The difficulty of this site is that it mixes charged and greasy chemistry in one patch. Aspartates, arginines and a histidine lie among leucines, alanines and a phenylalanine, spread over helices and loops, so a binder has to cover the nonpolar surface without leaving charges buried and unpaired. The target is an antitoxin VbhA domain-containing protein from Mesorhizobium, and the binder is an antibody Fv.

Target sequence: MSVTDQALRYGILSAKELALLSRAFDTACRQRLVDDHSLEAEIIAEEIVAAYRHGVRSEDELIKAAGTSSHIG

Starting Fv: VH: QVKLVQSGAEVKKPGASVKVSCKASGYNFTSYYIAWVRQAPGQGLEWIGEIFPGKGSTNYAQKFQGRATMTADTSTSTVYMELSSLRSEDTAVYYCARNGGDNRGLAVWGQGTTVTVSS VL: DIQMTQSPSSLSASVGDRVTITCQASQDIGIILNWYQQKPGKAPKLLIYYAEILESGVPSRFSGSGSGTDYTFTISSLQPEDIATYYCQQYKSRTPTFGGGTKVEIK

Modelled complex:
Amino acid sequence: MSVTDQALRYGILSAKELALLSRAFDTACRQRLVDDHSLEAEIIAEEIVAAYRHGVRSEDELIKAAGTSSHIG
Amino acid sequence: QVKLVQSGAEVKKPGASVKVSCKASGYNFTSYYIAWVRQAPGQGLEWIGEIFPGKGSTNYAQKFQGRATMTADTSTSTVYMELSSLRSEDTAVYYCARNGGDNRGLAVWGQGTTVTVSS
Amino acid sequence: DIQMTQSPSSLSASVGDRVTITCQASQDIGIILNWYQQKPGKAPKLLIYYAEILESGVPSRFSGSGSGTDYTFTISSLQPEDIATYYCQQYKSRTPTFGGGTKVEIK
């Protein structure tokens, strides 16, 4: 399930909001060499959307919130 | 600069197969899907499928399932699309295109490869 | 598959006219809809994604709107270089599909 699917489930419908989430998701997936249709990508998408729902609005902070095992510290 | 360069035109007989190549440059080849789209003469655009070169995972439109095969060679940054059991209605221009990520559309296109299927 | 019904199939307008093209999806696709321009003999060019976001370098006279199943593409002031066929595309599903296209000509 893509980040756009996750965002739409929570009523995040603005094109600019989806574009922000999409850029963060793409970057996080590229950093991890993750296929964006994989189960790993679904976890990344969930983490980004959760951060957004908790008020995170910076692209860089959304990428960090996607937290891989390499970023947990 | 992101660029996709395709192989040259092909003429085939019905029942044959064709394999079209798409060489990518200017970006991290393993990190983006490459899609194939075709256009029959005077007709609209038809999506065939996509490949993620980083993992080799593929996804095909139902119409092409079993006939289309996509592969990637990371050492040459090249994607291939093979279409088998050709028919005259497969006559088209075949395009490769890189997506912009997360369903944001097909941002970069190859120049197209004309495939003609005739007896 | 999600079907995209695009209208009109062709239109003629004068330079400076406002041009409107519509696209209807057979099911809800949210805002995951793209618009492409294709000039004769050329590959398509992405103009708009997420229904309304202009791709980099696309002139501001192009715009898009809509959500759910009904979408509109607008050229606010038609220019001679806008002669092309325009396509919508849903990308909500794993199997994206295109509208039938709208050929735009200048009279």
């Amino acid at each position: 399930m893509s980040v756009t699917d996750q965002a739409l489930r929570y009523g995040i419908l603005s094109a600019k909001e989806l574009a922000l989430l999409s850029r963060a998701f793409d970057t996080a997936c590229r950093q991890r060499l993750v296929d964006d249709h994989s189960l790993e990508a679904e976890i990344i998408a969930e983490e980004i959307v959760a951060a957004y729902r908790h008020g995170v609005r910076s692209e860089d902070e959304l990428i960090k919130a996607a937290g891989t095992s390499s970023h947990i510290g | 600069q992101v660029k996709l360069v395709q192989s040259g035109a092909e003429v085939k007989k019905p029942g044959a197969s064709v394999k079209v190549s798409c060489k990518a440059s200017g970006y991290n080849f393993t990190s983006y899907y490459i899609a194939w789209v075709r256009q029959a003469p005077g007709q609209g655009l038809e999506w065939i499928g996509e490949i993620f070169p980083g993992k080799g995972s593929t996804n095909y439109a139902q119409k092409f399932q079993g006939r289309a095969t996509m592969t990637a060679d990371t050492s040459t940054s090249t994607v291939y699309m093979e279409l088998s059991s050709l028919r005259s209605e497969d006559t088209a221009v075949y395009y490769c295109a890189r997506n912009g990520g997360d369903n944001r559309g097909l941002a970069v296109w190859g120049q197209g490869t004309t495939v003609t299927v005739s007896s | 598959d999600i079907q995209m019904t695009q209208s009109p199939s062709s239109l003629s307008a004068s330079v400076g006219d406002r041009v409107t093209i519509t696209c209807q999806a057979s099911q809800d696709i949210g805002i995951i809809l793209n618009w492409y321009q294709q000039k004769p003999g050329k590959a398509p060019k992405l103009l708009i994604y997420y229904a309304e976001i202009l791709e980099s370098g696309v002139p501001s006279r192009f715009s898009g709107s809509g959500s759910g199943t009904d979408y509109t593409f607008t050229i606010s002031s038609l220019q001679p270089e806008d002669i092309a066929t325009y396509y919508c595309q849903q990308y909500k599903s794993r199997t994206p599909t295109f509208g039938g296209g709208t050929k735009v000509e200048i009279k």

Every structure and effect described here comes from comparing computed models of the complex, and nothing has been measured. Numbering runs sequentially along each chain, with antibody residues marked VH or VL. At the outset, VL covers the target's T4, D5, L8 and the helical stretch from A15 to S22, while VH reaches from S22 past R30 to the loop ending at H37. Each round tests one mutation against the baseline, the best design so far.

We begin with VL Y50F in CDR-L2, which is predicted to make the Fv no more or less sticky toward the target. The tyrosine lies against the target's T4, L18, A19 and S22 and hydrogen-bonds to S22. Phenylalanine gives up that bond but covers the same four residues, suggesting that the hydroxyl adds little. The baseline is unchanged.

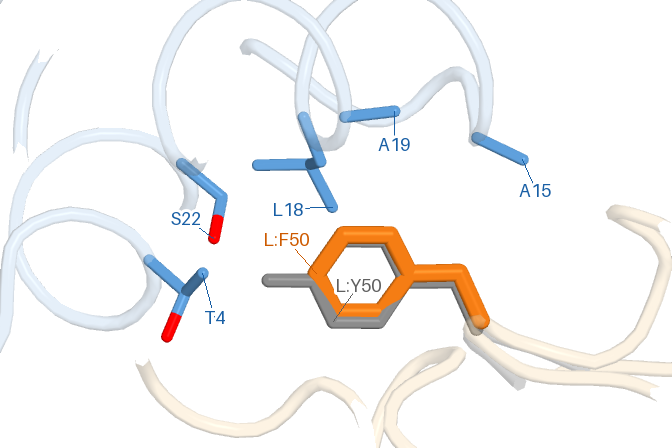
VL Y50F beside target T4, A15, L18, A19 and S22, with the old side chain gray, the new one orange and target residues blue. Each close-up shows one of several predicted models, with close polar atoms joined by dashes; the text follows the consensus of the predictions, so the two can differ.

VL K92R, in CDR-L3, comes out as affinity-enhancing in the model. Both side chains form a salt bridge with the target's D5 and rest against L8, so the local contacts do not explain the gain. Arginine's broad guanidinium may meet the carboxylate with better geometry, and VH D102 also picks up a hydrogen bond to the backbone of target T4. This becomes the baseline.

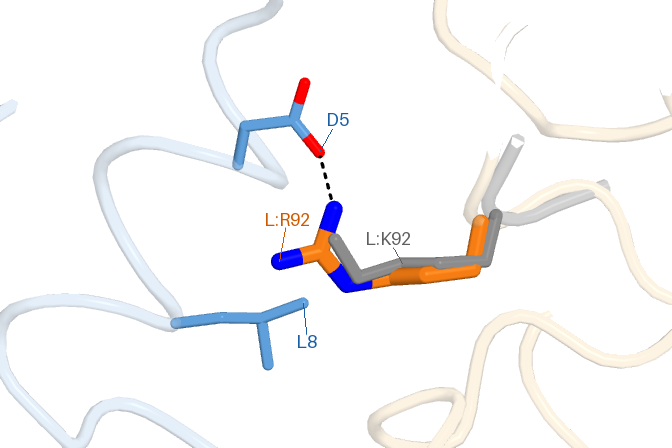
VL K92R with target D5 and L8.

Relative to that baseline, VH Y32W in CDR-H1 is predicted to leave complex formation unaffected. Tyrosine both leans on the target's R30 and hydrogen-bonds to it, whereas tryptophan keeps only the packing. Either aromatic face seems an adequate partner for the arginine, and the tyrosine stays.

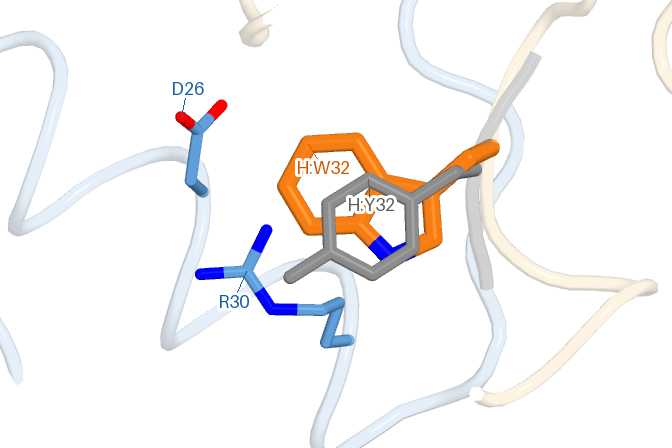
VH Y32W with target D26 and R30.

Next door, VH Y33K is expected to enhance affinity. The tyrosine hydrogen-bonds to the target's D35 and touches D36 and H37. Lysine forms salt bridges with both aspartates and a hydrogen bond to H37, while VH F52 gains contact with target L33. Two adjacent carboxylates make a natural home for a cation, which probably accounts for the improvement. The lysine is carried forward.

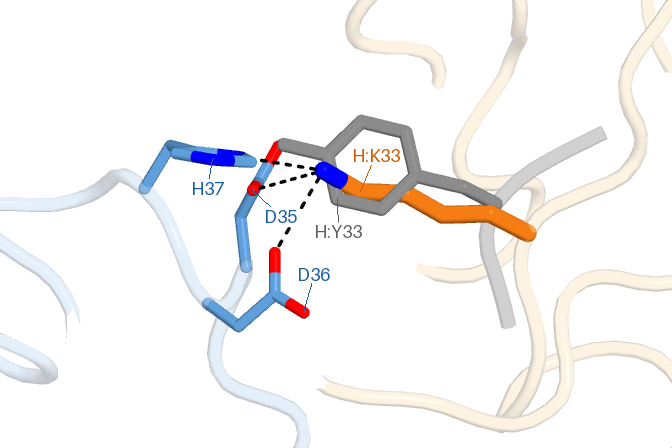
VH Y33K with target D35, D36 and H37.

In CDR-H3, VH G100Y leaves the modelled Fv about as sticky as before. The glycine hydrogen-bonds to the target's R30 through its backbone, and tyrosine does the same without its ring finding a partner on the target. The baseline keeps glycine.

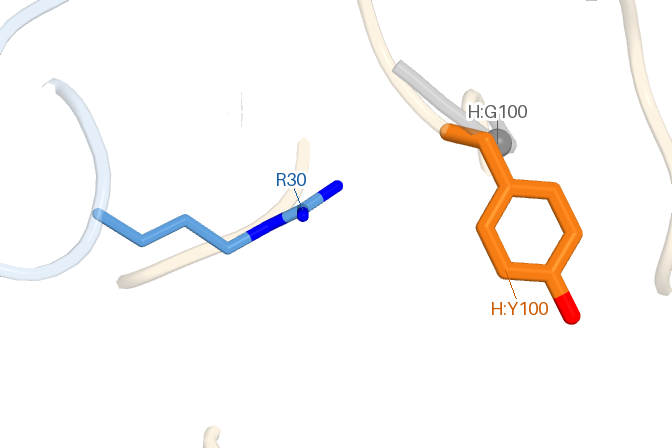
VH G100Y with target R30.

VL G30W, in CDR-L1, is computed to be affinity-reducing. Glycine only grazes the target's L8 and L18. Tryptophan settles against L8, but VL R92 loses its own contact with that leucine, and VH R104 loses a hydrogen bond to target S22. The indole may be displacing useful contacts more than adding to them, and it is dropped.

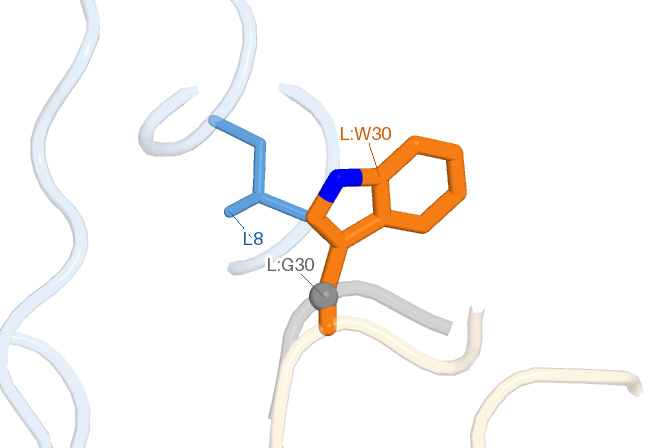
VL G30W with target L8.

Compared with the baseline, VH N103Y in CDR-H3 is predicted to disfavor complex formation. The asparagine just brushes the target's S2 and T4, and tyrosine makes fuller contact with T4. That gives no obvious reason for a loss, although a large ring may be awkward beside this small, polar stretch. Asparagine is retained.

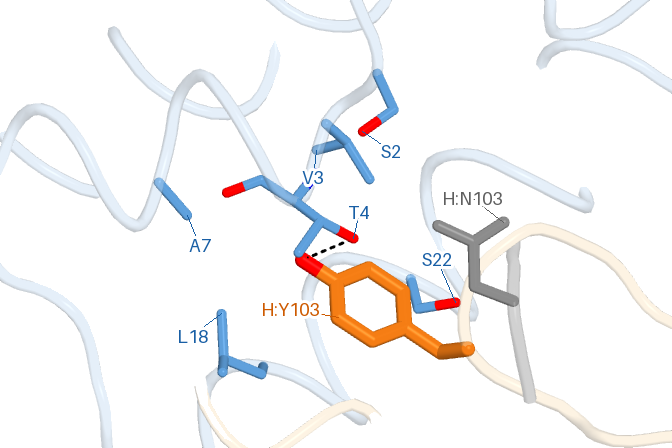
VH N103Y with target S2, V3, T4, A7, L18 and S22.

VL Y50S diminishes predicted affinity sharply. The tyrosine covers the target's L18, A19 and S22, whereas serine scarcely reaches A15 and A19. CDR-H3 contacts shift too: VH D102 loses its hold on target F25 and D26, and new hydrogen bonds from VH D102 and N103 evidently do not compensate. Since phenylalanine is tolerated here and serine is not, the ring appears to be what matters. The baseline stands.

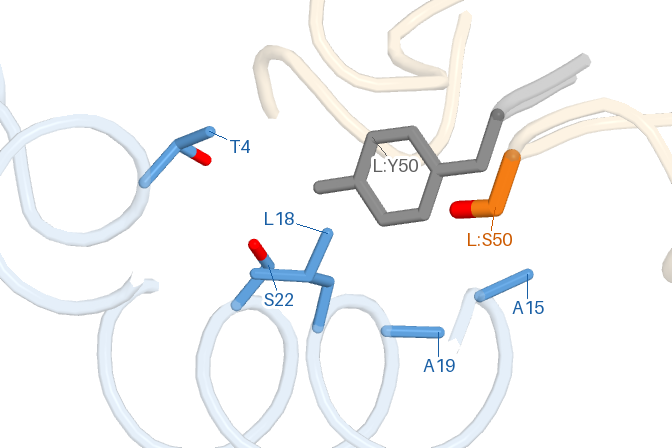
VL Y50S with target T4, A15, L18, A19 and S22.

VH D102T, in CDR-H3, makes the Fv stickier toward the target in the model. The aspartate contacts the target's S22, F25 and D26, placing a negative charge in an already acidic neighborhood. Threonine keeps the F25 packing, bonds to S22 and D26 through backbone, and adds hydrogen bonds to D26 and D36. Trading a likely repulsion for a hydroxyl that can donate to carboxylates seems to outweigh the loss of VH R104's bonds to target S22 and D26. This is the new baseline.

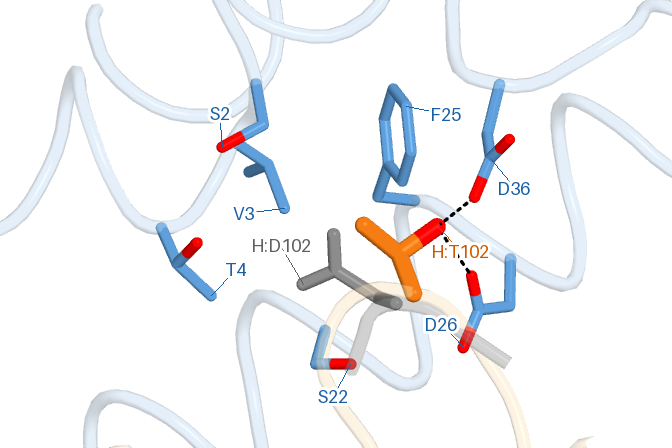
VH D102T with target S2, V3, T4, S22, F25, D26 and D36.

The prediction for VH Y32L is affinity-reducing. Where the tyrosine rests on the target's R30, leucine hardly reaches it. An aliphatic side chain presumably cannot replace the flat face that tyrosine or tryptophan offers the arginine, and the mutation is set aside.

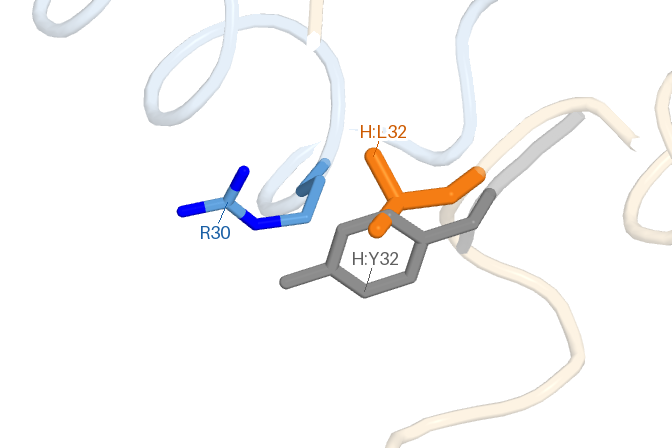
VH Y32L with target R30.

Against the same baseline, VH G100S is expected to leave complex formation as it is. The backbone hydrogen bond to the target's R30 persists, and the hydroxyl adds no contact with the target. Glycine remains.

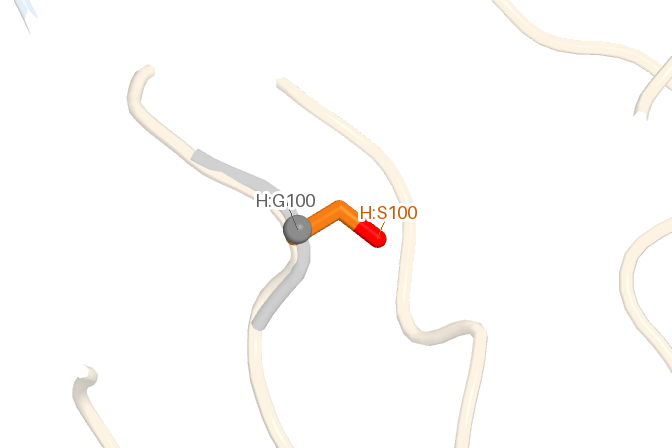
VH G100S, with no target residue near enough to be drawn.

VH G100M leaves computed affinity intact. The backbone bond to target R30 again survives, and VH R104 regains its salt bridge with target D26, to no evident benefit. With three quite different side chains behaving alike, this position seems to work through its main chain. The baseline does not move.

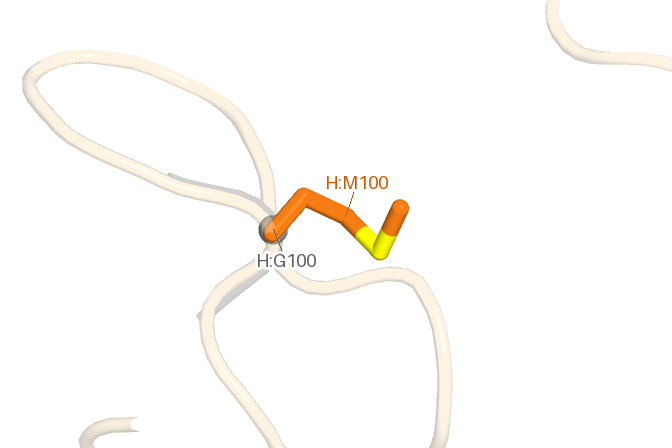
VH G100M, with no target residue within drawing range.

VH T30V, in CDR-H1, is predicted to make the Fv neither more nor less sticky. Threonine skims the target's L33, and the similarly shaped valine packs against it. A methyl in place of a hydroxyl suits a leucine neighbor, but the contact is probably too peripheral to count. Threonine is kept.

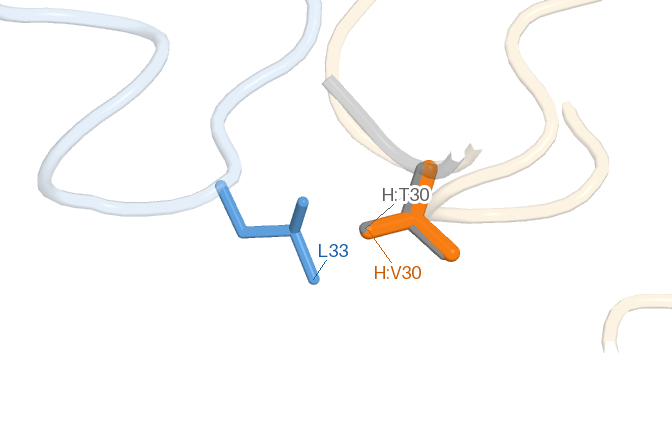
VH T30V with target L33.

The model classes VH K33Q as affinity-reducing. Glutamine still reaches the target's D35 and D36, but the two salt bridges become neutral hydrogen bonds, and VH T102 loses its backbone bond to target S22. Tyrosine and glutamine can both hydrogen-bond here and both fall short of lysine, which points to the charge itself. Lysine stays.

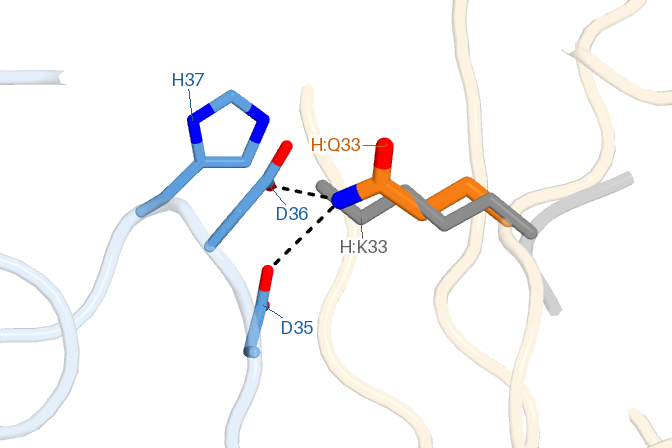
VH K33Q with target D35, D36 and H37.

Relative to the baseline, VH Y32D is predicted to neither favor nor disfavor complex formation. Ring packing on the target's R30 gives way to a salt bridge, while VH R98 now lies close to R30, an unfavorable pairing of like charges. It appears that either a ring or a carboxylate can serve this arginine, and leucine offers neither. The baseline keeps tyrosine.

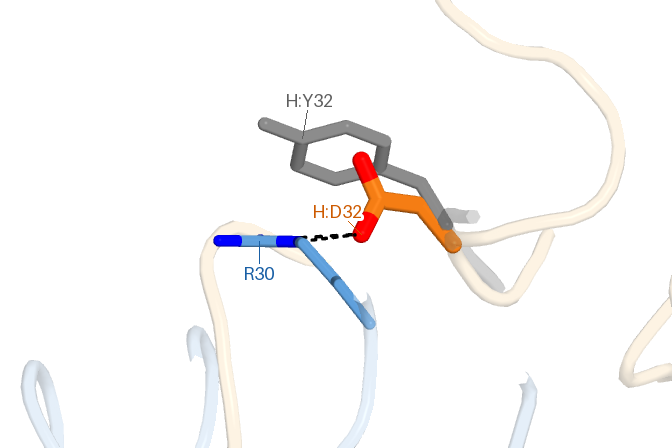
VH Y32D with target R30.

VH G101L, in CDR-H3, is expected to diminish affinity severely. Glycine lies at the edge of contact with the target's D26 and R30, and leucine merely adds a glancing touch on D36. Further along the loop, VH T102 loses hydrogen bonds to target S22 and D36, and VH N103 loses one to target T4. The loop probably needs glycine's small size or backbone freedom to position those residues, so it is retained.

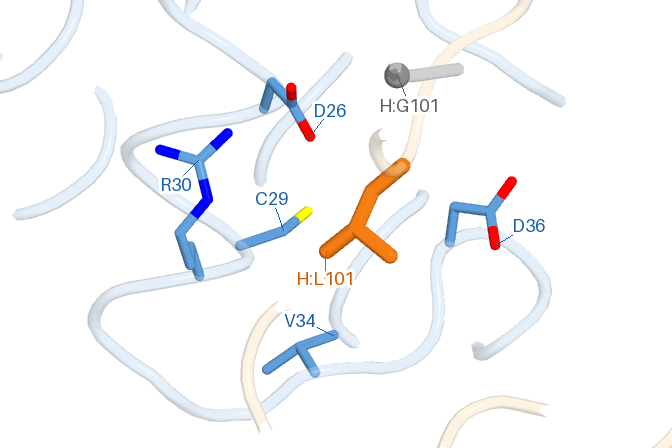
VH G101L with target D26, C29, R30, V34 and D36.

VL Y50F, tried again on the current baseline, leaves the modelled Fv just about as sticky. Phenylalanine loses the hydrogen bond to the target's S22, keeps the packing on L18, A19 and S22, and also touches T4. The hydroxyl thus looks dispensable in two different backgrounds, but removing it brings no gain, and tyrosine stays.

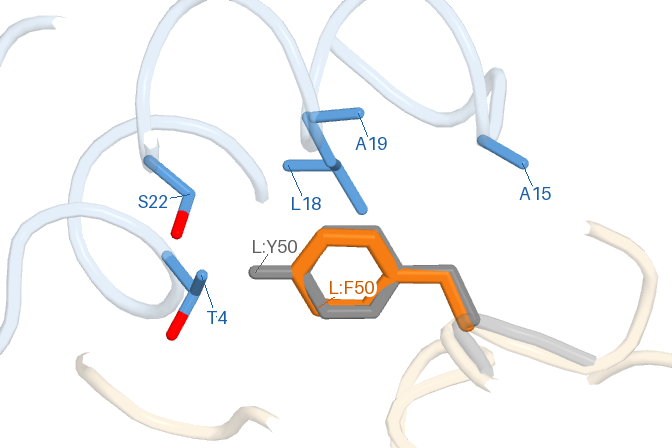
VL Y50F on the later baseline, with target T4, A15, L18, A19 and S22.

The best design carries VL K92R, VH Y33K and VH D102T. It is predicted to bind far better than the starting Fv, and its interface is modelled with confidence.

Final Fv: VH: QVKLVQSGAEVKKPGASVKVSCKASGYNFTSYKIAWVRQAPGQGLEWIGEIFPGKGSTNYAQKFQGRATMTADTSTSTVYMELSSLRSEDTAVYYCARNGGTNRGLAVWGQGTTVTVSS VL: DIQMTQSPSSLSASVGDRVTITCQASQDIGIILNWYQQKPGKAPKLLIYYAEILESGVPSRFSGSGSGTDYTFTISSLQPEDIATYYCQQYRSRTPTFGGGTKVEIK

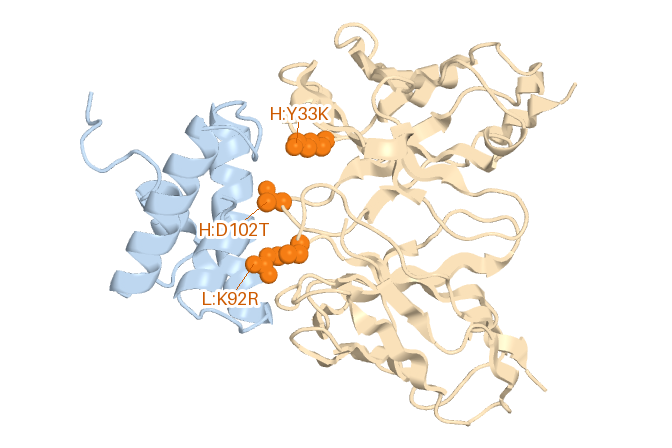
The whole final complex, with the target pale blue, the Fv pale orange and the side chains that differ from the start as orange spheres.

What the predictions favor above all is a good match to the target's aspartates. The D35 and D36 pair wants a cation, supplied by VH K33, and D5 does better with arginine than lysine at VL 92. Between the target's D26 and D36, the small neutral donor VH T102 is preferred to another carboxylate. The nonpolar helical face around target L18 and A19 wants an aromatic ring at VL 50, with or without a hydroxyl, and target R30 accepts a ring or an acid at VH 32. VH F52 on target L33, V34 and D35, and VL I31 and I53 around target A15, complete the packing, though their importance is untested.

The changes to avoid are shrinking VL 50 to serine, neutralizing VH 33, putting leucine at VH 32, and adding bulk at VL G30, VH N103 or especially VH G101. VH 100 tolerates varied side chains and VH 30 accepts valine, but neither offers a predicted gain. On this surface, the models reward well-paired charges and hydrogen bonds more than extra hydrophobic bulk.